# Mutating a nanobody against a MalT-like TPR protein

The target was the MalT-like TPR region domain-containing protein from Allomeiothermus silvanus.

Target sequence: MKAAQTLQKALRLLERGQWNSALEELRLAIHYAGRENDLVTEVQARVALGGALLSAPFASMQQGSRALPLREARIQLEQALKLAAGLEDQDLVRAEVSRAHELLGALPQT

Starting nanobody, numbered sequentially along the chain: EVQLVESGGGVVQPGGSLRLSCVASRIIYNIKFMAWYRQTPGNQRDWLATIKRSGSTDYADSVKGRFTVSRDNAKNTVYLQMNSLRPEDTALYYCRDSDNGYWGQGTLVTVSS

In silico complex, binder last:
């Protein structure tokens, strides 16, 4: 499936530290997952994107630019949890749900 | 987040045309993937077309050659031009901010024979 293949490519890019390319492939994986109705891959890709947006290379950005990645990360993680809650077999994304909660817990509270 | 409002749905004869609009509450230029989907009762939403921020497009095989997606960033609007409509195109049509997973309320298209 194109979504799952694109996600795997994105994850390899993250492992190699190719952040800009990885973000692009993650957004593409999310897009393909939506068109394929592949909810499991969509959850996985959105959690990976949320995590990537919060990673150390983004934390070195100026304070003004940091606000946009943090806002997007929150959106991606919350949407992933919403999708996960609607799955018939939620065990398929248990690790991603745990990761999303962990990442959201690390964000500033308001 | 973005609010999306679809319009332009209605009743049309087979072979007819309709143009759907999707107006966004915020600037859509920063949204990389805007998409159109449709849904019939009891079924999943089916992807139809995507337009990237760059203007490049992609289509489901079932609508390629008949449907055209476009965007007007100045009006914060995405369009779906539907030609050569068939009874099988009868559905509730949704606009989507695919980047963030936001949906509009849908606009109904009925193609009656």
């Amino acid at each position: 499936m194109k979504a799952a293949q694109t996600l795997q490519k994105a994850l390899r890019l993250l492992e190699r530290g190719q952040w800009n390319s990885a973000l692009e492939e993650l957004r593409l994986a999310i897009h393909y997952a939506g068109r394929e109705n592949d909810l499991v891959t969509e959850v996985q890709a959105r959690v990976a994107l949320g995590g990537a947006l919060l990673s150390a290379p983004f934390a070195s950005m100026q304070q003004g630019s940091r606000a946009l990645p943090l806002r997007e990360a929150r959106i991606q993680l919350e949407q992933a949890l919403k999708l996960a809650a609607g799955l018939e077999d939620q065990d398929l994304v248990r690790a991603e749900v745990s990761r999303a909660h962990e990442l959201l817990g690390a964000l500033p509270q308001t | 987040e973005v609010q999306l409002v679809e319009s332009g749905g209605g009743v049309v004869q087979p072979g007819g045309s309709l143009r759907l609009s999707c107006v966004a509450s915020r600037i859509i230029y920063n949204i990389k993937f805007m998409a159109w989907y449709r849904q019939t009762p009891g079924n999943q939403r089916d992807w139809l077309a995507t337009i990237k921020r760059s203007g490049s497009t992609d289509y489901a095989d079932s609508v390629k050659g008949r449907f055209t997606v476009s965007r007007d960033n100045a009006k914060n609007t995405v369009y779906l031009q539907m030609n050569s409509l068939r009874p099988e195109d009868t559905a509730l049509y949704y606009c989507r901010d695919s980047d963030n997973g936001y949906w509009g309320q849908g606009t109904l298209v009925t193609v009656s024979s």

Every structure and every effect on binding described here was computed rather than measured.

## 1. Asp99Leu

Introducing Asp99Leu into the starting design, the first parent, gave a large decline in predicted binding. Asp99, in CDR3, had made backbone hydrogen bonds with target Arg46 and Gln76, whereas the variant could not be placed reliably on the target. Such bonds need not depend on the side chain, so the contacts did not explain the loss.

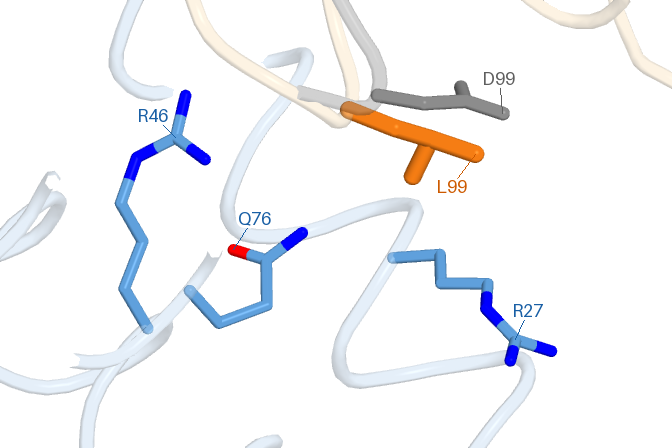
Asp99Leu, with the old side chain in gray, the new one in orange, and target Arg27, Arg46 and Gln76 in blue. Here and below, any dashes link polar atoms that lie close in one sampled model; the discussion ignores those that don't recur across predictions.

## 2. Thr50Arg

The Thr50Arg variant's predicted grip was far looser than the parent's. Thr50, in CDR2, had rested against target His31, and with arginine no dependable binding mode emerged. A long, positive side chain may have been hard to fit so near target Arg35.

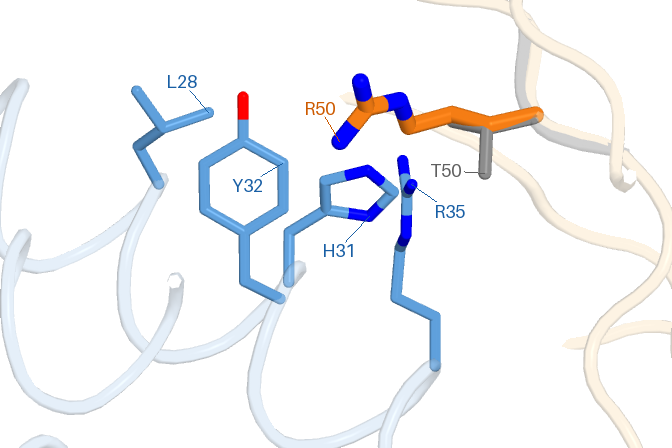
Thr50Arg overlaid on the parent's pose, with target Leu28, His31, Tyr32 and Arg35.

## 3. Phe33His/Thr50Glu

Once Phe33His/Thr50Glu was made, the modelled interaction was severely undermined. Phe33, in CDR1, had covered target Leu28 and His31, with binder Thr50 also against the histidine. The variant's placement was uncertain. More polar side chains perhaps suited this patch poorly, though neither mutation was tested alone.

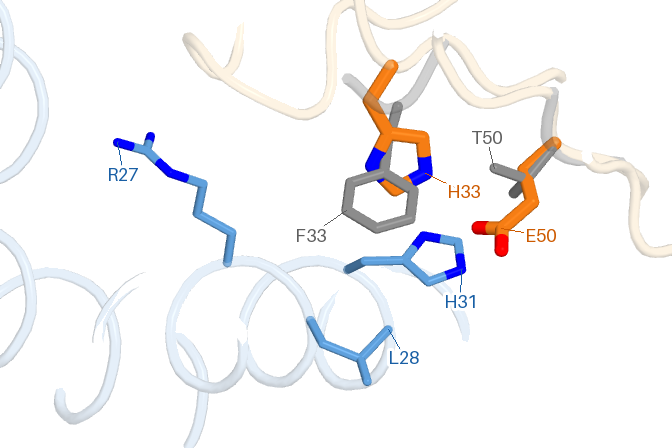
Phe33His/Thr50Glu overlaid on the parent's pose, with target Arg27, Leu28 and His31.

## 4. Arg26Asp/Asp58Tyr

In predicted binding, the Arg26Asp/Asp58Tyr variant was greatly impaired. The CDR1 mutation removed a positive charge near target Arg71, in principle a relief, but the CDR2 mutation removed the carboxylate that paired with target Arg35. No convincing complex resulted, possibly because that salt bridge mattered more than the repulsion.

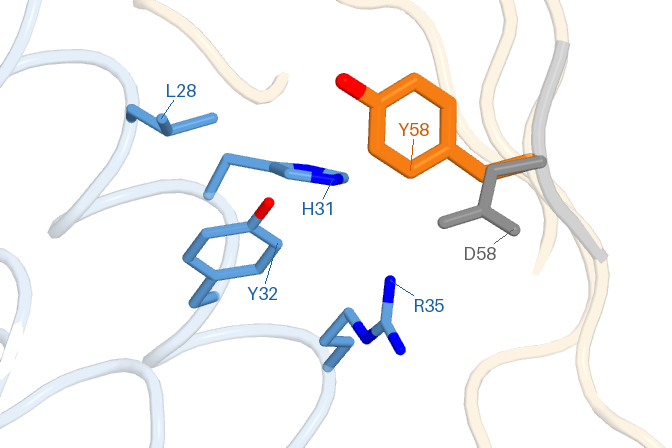
Asp58Tyr overlaid on the parent's pose, with target Leu28, His31, Tyr32 and Arg35.

## 5. Phe33Leu/Asp58Gly

Built from the same parent, the Phe33Leu/Asp58Gly variant was predicted to be much the weaker binder. It gave up both the aromatic ring against target Leu28 and His31 and the salt bridge to target Arg35, and had no well-defined position. Either loss could have been responsible.

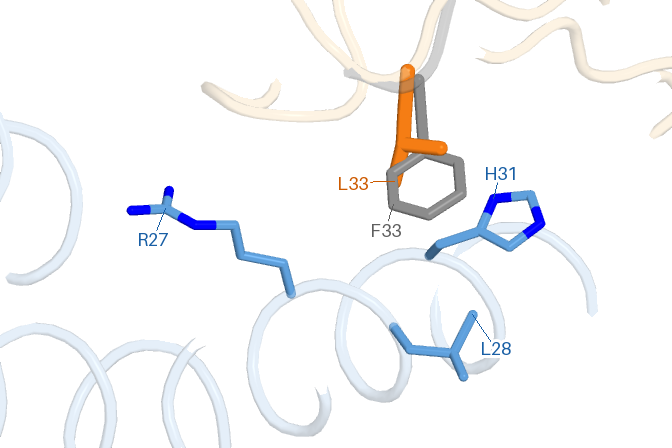
Phe33Leu overlaid on the parent's pose, with target Arg27, Leu28 and His31.

## 6. Ser98Asp

Introducing Ser98Asp gave an improvement in predicted binding. This CDR3 position made a backbone hydrogen bond with target Arg46 both before and after, so no new contact accounted for the gain. The added negative charge may have complemented that arginine, which also lay close to the binder's positive Arg96. This variant became the parent.

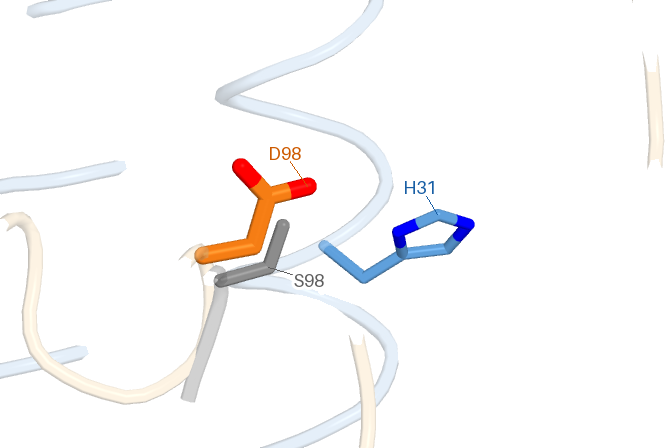
Ser98Asp beside target His31.

## 7. Tyr102Arg

The Tyr102Arg variant's modelled grip was looser than the new parent's. Tyr102, in CDR3, had leaned on target Gln79, but arginine found no consistent partner. Binder Asn100 also lost its backbone hydrogen bond with Gln79. At target Asn37, a hydrogen bond from framework Gln44 gave way to a backbone bond from Arg45. In this parent, the weakened contact around Gln79 was a plausible cause.

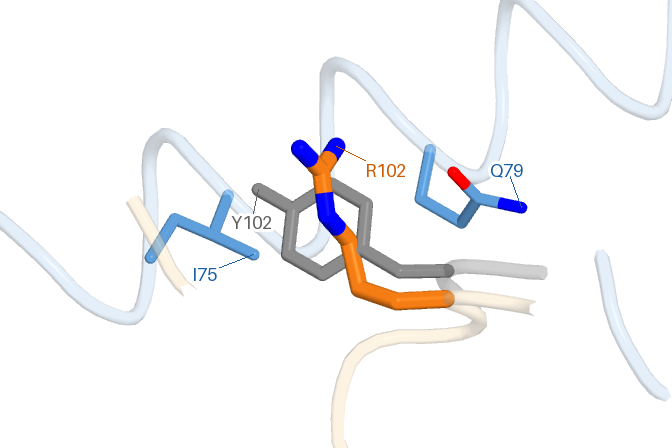
Tyr102Arg with target Ile75 and Gln79.

## 8. Asp58Asn/Tyr102Ser

Once Asp58Asn/Tyr102Ser was made, the predicted interaction was badly undermined. The parent's salt bridge to target Arg35 and its ring against target Gln79 were removed together, and the variant could not be positioned with confidence. Asparagine keeps roughly the shape of aspartate without the charge, which suggested that charge mattered at position 58, although the serine may have contributed.

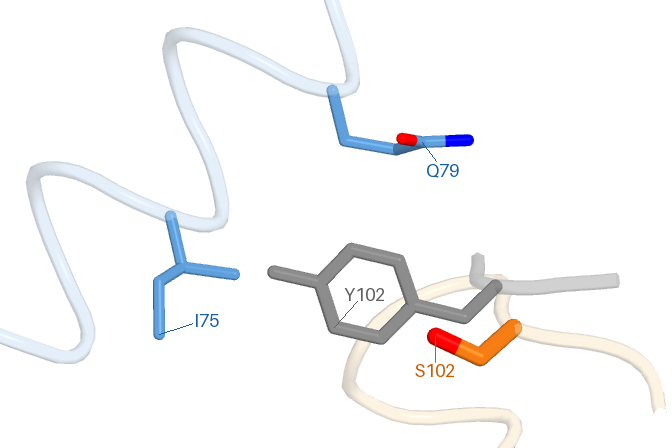
Tyr102Ser with target Ile75 and Gln79.

## 9. Lys32Gly/Arg96Lys

In computed binding, the Lys32Gly/Arg96Lys variant was heavily impaired. Two salt bridges disappeared, from CDR1 Lys32 to target Glu24 and from CDR3 Arg96 to target Glu42. Lys96 remained near the like charge of target Arg46, apparently keeping arginine's cost without its benefit. Binder Tyr37 also lost its packing against target Gly34, and binder Gly101 and Tyr102 their hold on target Gln79.

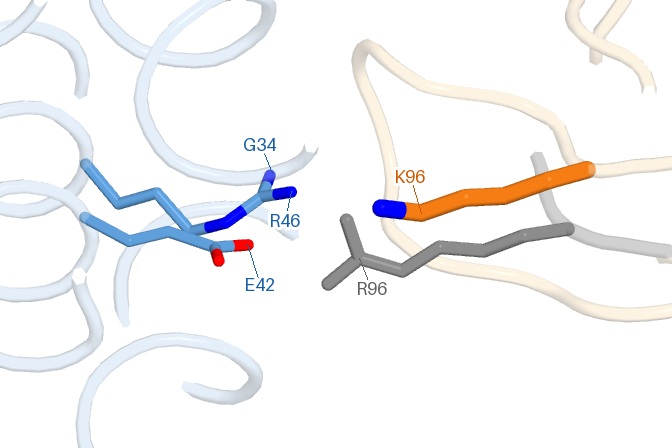
Arg96Lys with target Gly34, Glu42 and Arg46.

## 10. Phe33Ile/Asp99Glu

The Phe33Ile/Asp99Glu variant was predicted to be a far weaker binder than its parent. There, Phe33 had lain against target His31, and Asp99 had made backbone hydrogen bonds with target Arg46 and Gln76. The variant yielded no trustworthy arrangement. A branched side chain may have replaced the flat ring poorly, but the two effects could not be separated.

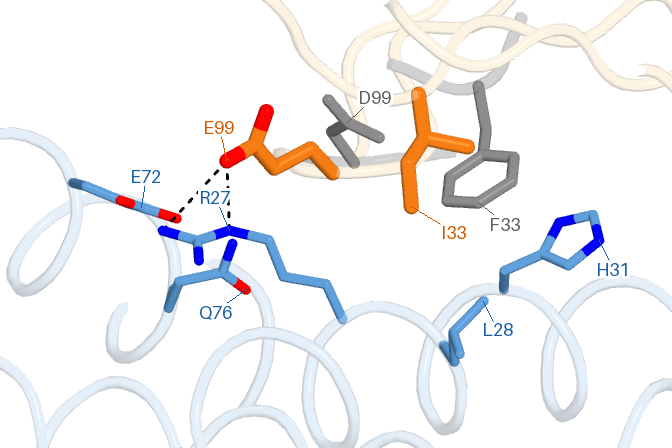
Phe33Ile/Asp99Glu with target Arg27, Leu28, His31, Glu72 and Gln76.

## 11. Asn100Ser/Gly101Leu

Introducing Asn100Ser/Gly101Leu brought a steep decline in predicted binding. Both CDR3 residues had made backbone hydrogen bonds with target Gln79, and Asn100 had also sat against target Ile75. The variant's binding mode was unresolved. Glycine permits backbone angles that leucine disfavors, so the loop may have lost a useful shape.

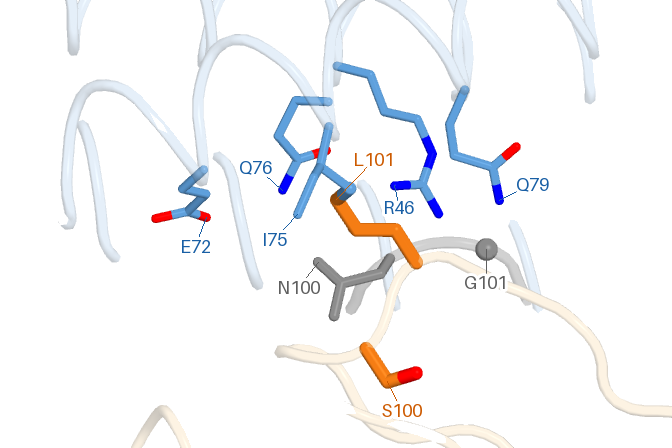
Asn100Ser/Gly101Leu with target Arg46, Glu72, Ile75, Gln76 and Gln79.

## 12. Arg96Tyr

The Arg96Tyr variant's predicted grip was much looser than before. Tyrosine removed the like charge near target Arg46, but also the salt bridge to target Glu42, and no reliable complex was found. As a single mutation, it suggested that the bridge was worth more than the nearby repulsion cost, although the bulky ring may also have fitted badly.

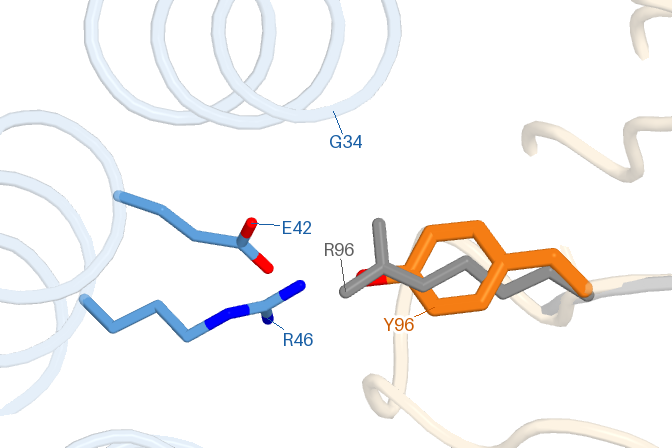
Arg96Tyr overlaid on the parent's pose, with target Gly34, Glu42 and Arg46.

## 13. Arg53Ser/Asp99Leu

Once Arg53Ser/Asp99Leu was made, the modelled interaction was strengthened. Leu99 kept the backbone hydrogen bonds with target Arg46 and Gln76 and added packing against target Arg27 and Ile30, whose aliphatic portions suit a nonpolar neighbor. Binder Phe33 also reached Arg27, while binder Gly101 and Tyr102 loosened from target Gln79. Position 53, in CDR2, had no lasting contact before or after.

Asp99Leu alone had been very damaging in the starting design, so its effect apparently depended on Ser53, Asp98 or both. The two mutations joined Ser98Asp in the parent.

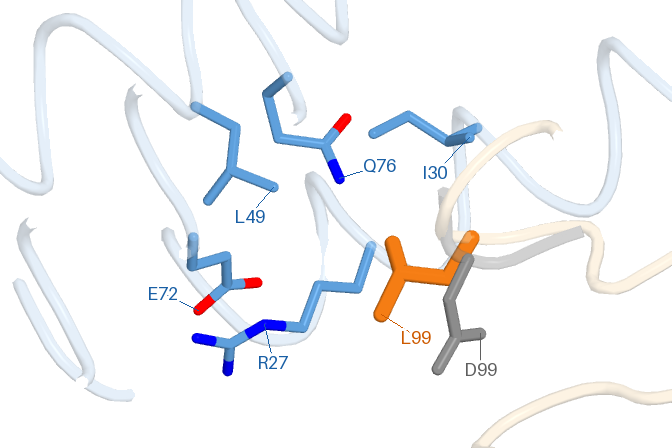
Asp99Leu with target Arg27, Ile30, Leu49, Glu72 and Gln76.

## 14. Lys32Leu/Arg96Lys

In predicted binding, the Lys32Leu/Arg96Lys variant was severely impaired. Leu32 only grazed target Arg27, and the salt bridges to target Glu24 and Glu42 were lost while Lys96 stayed near target Arg46. Binder Phe33 and Tyr37 lost their packing against target Arg27 and Gly34, respectively. As in variant 9, lysine failed to reproduce arginine's bridge, perhaps because it is shorter and lacks the broad guanidinium group.

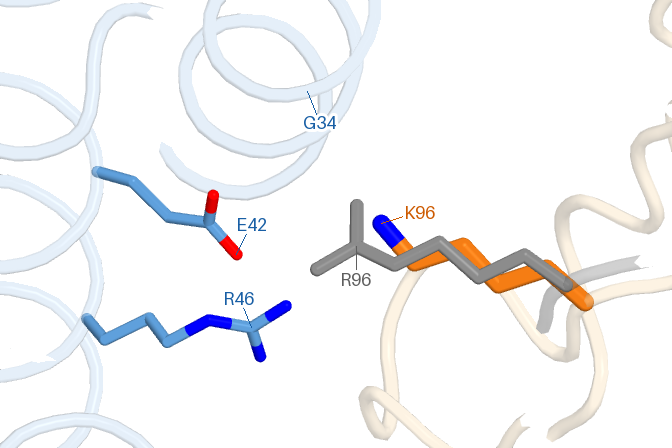
Arg96Lys beside target Gly34, Glu42 and Arg46.

## 15. Lys52Glu/Tyr102Arg

Compared with its parent, the Lys52Glu/Tyr102Arg variant was predicted to be the stronger binder. Position 52, in CDR2, had no persistent contact in either form. Tyr102 had by now only brushed target Ile75 and Gln79, and Arg102 only brushed Gln79. Binder Gly101 regained its backbone hydrogen bond with Gln79, while binder Asn100 lost its own, along with its packing against Ile75.

These contacts did not explain the gain. Tyrosine may have had less to lose than in variant 7, and Glu52 may have suited the arginine-rich target surface from a distance. Both mutations were carried forward.

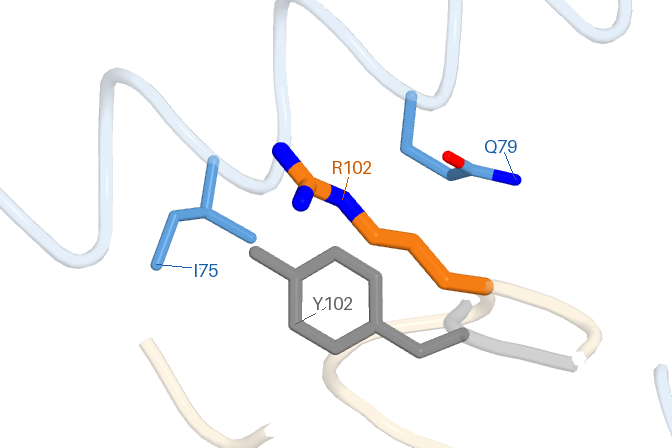
Tyr102Arg beside target Ile75 and Gln79.

## 16. Asp98Glu/Asn100Asp

Introducing Asp98Glu/Asn100Asp produced a large decline in computed binding. In this parent, Asp98 made a hydrogen bond to target His31. Glu98 lost it, keeping only the backbone bond with target Arg46. Position 100 stayed in marginal contact with target Arg46, Ile75 and Gln79, and binder Tyr37 gained a hydrogen bond to the backbone of target Gly34. Glutamate's extra methylene may have misplaced the carboxylate, though the new charge at 100 could also have hurt.

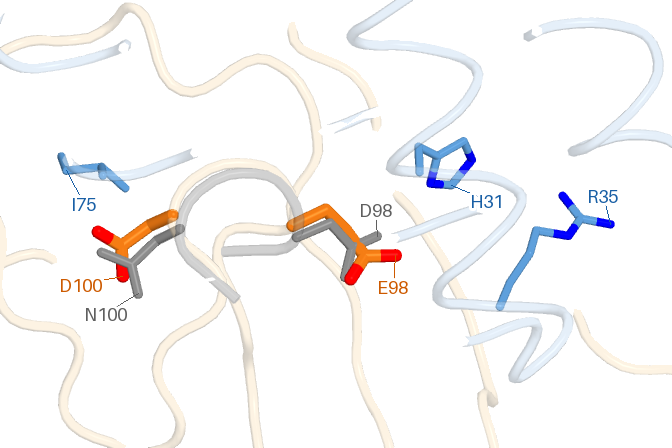
Asp98Glu/Asn100Asp with target His31, Arg35 and Ile75.

## 17. Thr50Ser/Asp98Glu

The Thr50Ser/Asp98Glu variant's expected grip was far looser than the parent's. Both original residues had engaged target His31, Thr50 by packing and Asp98 by a hydrogen bond, and the variant had no clear placement. Removing one methyl group and adding one methylene are conservative changes, so the fit around this histidine appeared exacting.

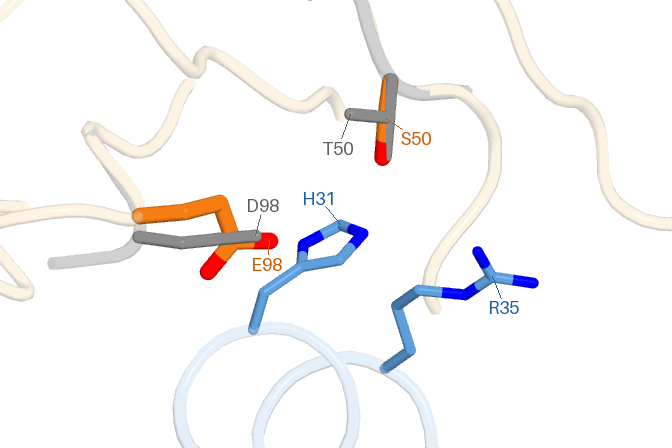
Thr50Ser/Asp98Glu overlaid on the parent's pose, with target His31 and Arg35.

## 18. Asp58Tyr/Gly101Lys

Once Asp58Tyr/Gly101Lys was made, the predicted interaction was greatly undermined. Asp58 had paired with target Arg35, and Gly101 had made a backbone hydrogen bond with target Gln79. The variant's orientation remained in doubt. The lost charge, the lost glycine flexibility or both could have been the cause.

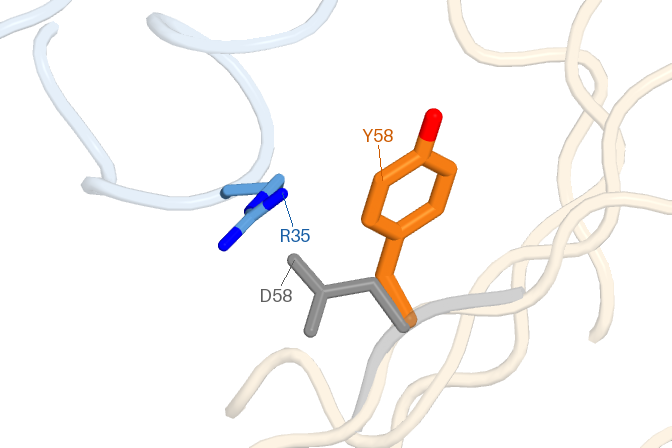
Asp58Tyr overlaid on the parent's pose, with target Arg35.

## What the target wanted from a binder

The best design was variant 15, carrying Lys52Glu/Arg53Ser/Ser98Asp/Asp99Leu/Tyr102Arg. Its predicted binding was far better than that of the starting design, and its interface was modelled with confidence.

Final sequence: EVQLVESGGGVVQPGGSLRLSCVASRIIYNIKFMAWYRQTPGNQRDWLATIESSGSTDYADSVKGRFTVSRDNAKNTVYLQMNSLRPEDTALYYCRDDLNGRWGQGTLVTVSS

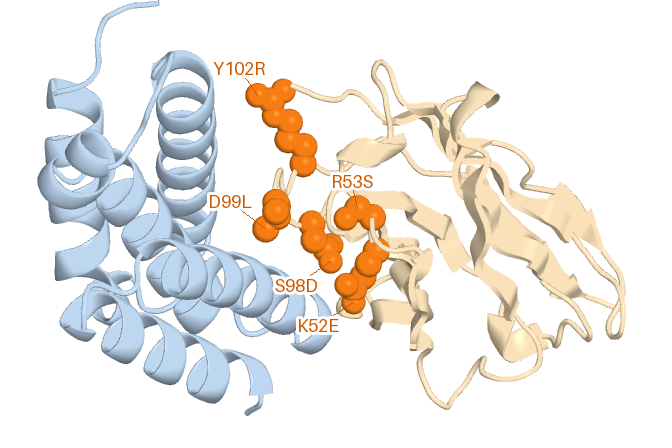
The final complex, with the target in pale blue, the binder in pale orange and the side chains that differ from the start as orange spheres.

The predictions favored keeping the salt bridges from binder Lys32, Asp58 and Arg96 to target Glu24, Arg35 and Glu42, respectively. Around target His31, they favored an aromatic ring at binder position 33, threonine at 50 and the short carboxylate of aspartate at 98. Much of this evidence came from paired mutations, so the individual requirements remained inferences.

In CDR3, the predictions favored glycine at 101 for its backbone contact with target Gln79. They favored leucine at 99, against target Arg27 and Ile30, only in the company of Ser53 and Asp98. Arg102 likewise depended on its background. Framework Tyr37, Gln44, Arg45 and Trp47 completed the interface at target Gly34, Arg35 and Asn37, but were never varied.

The predictions argued against neutralizing the binder's salt-bridge partners, replacing Arg96 even with lysine, resizing the side chains around target His31, and adding bulk at binder position 101.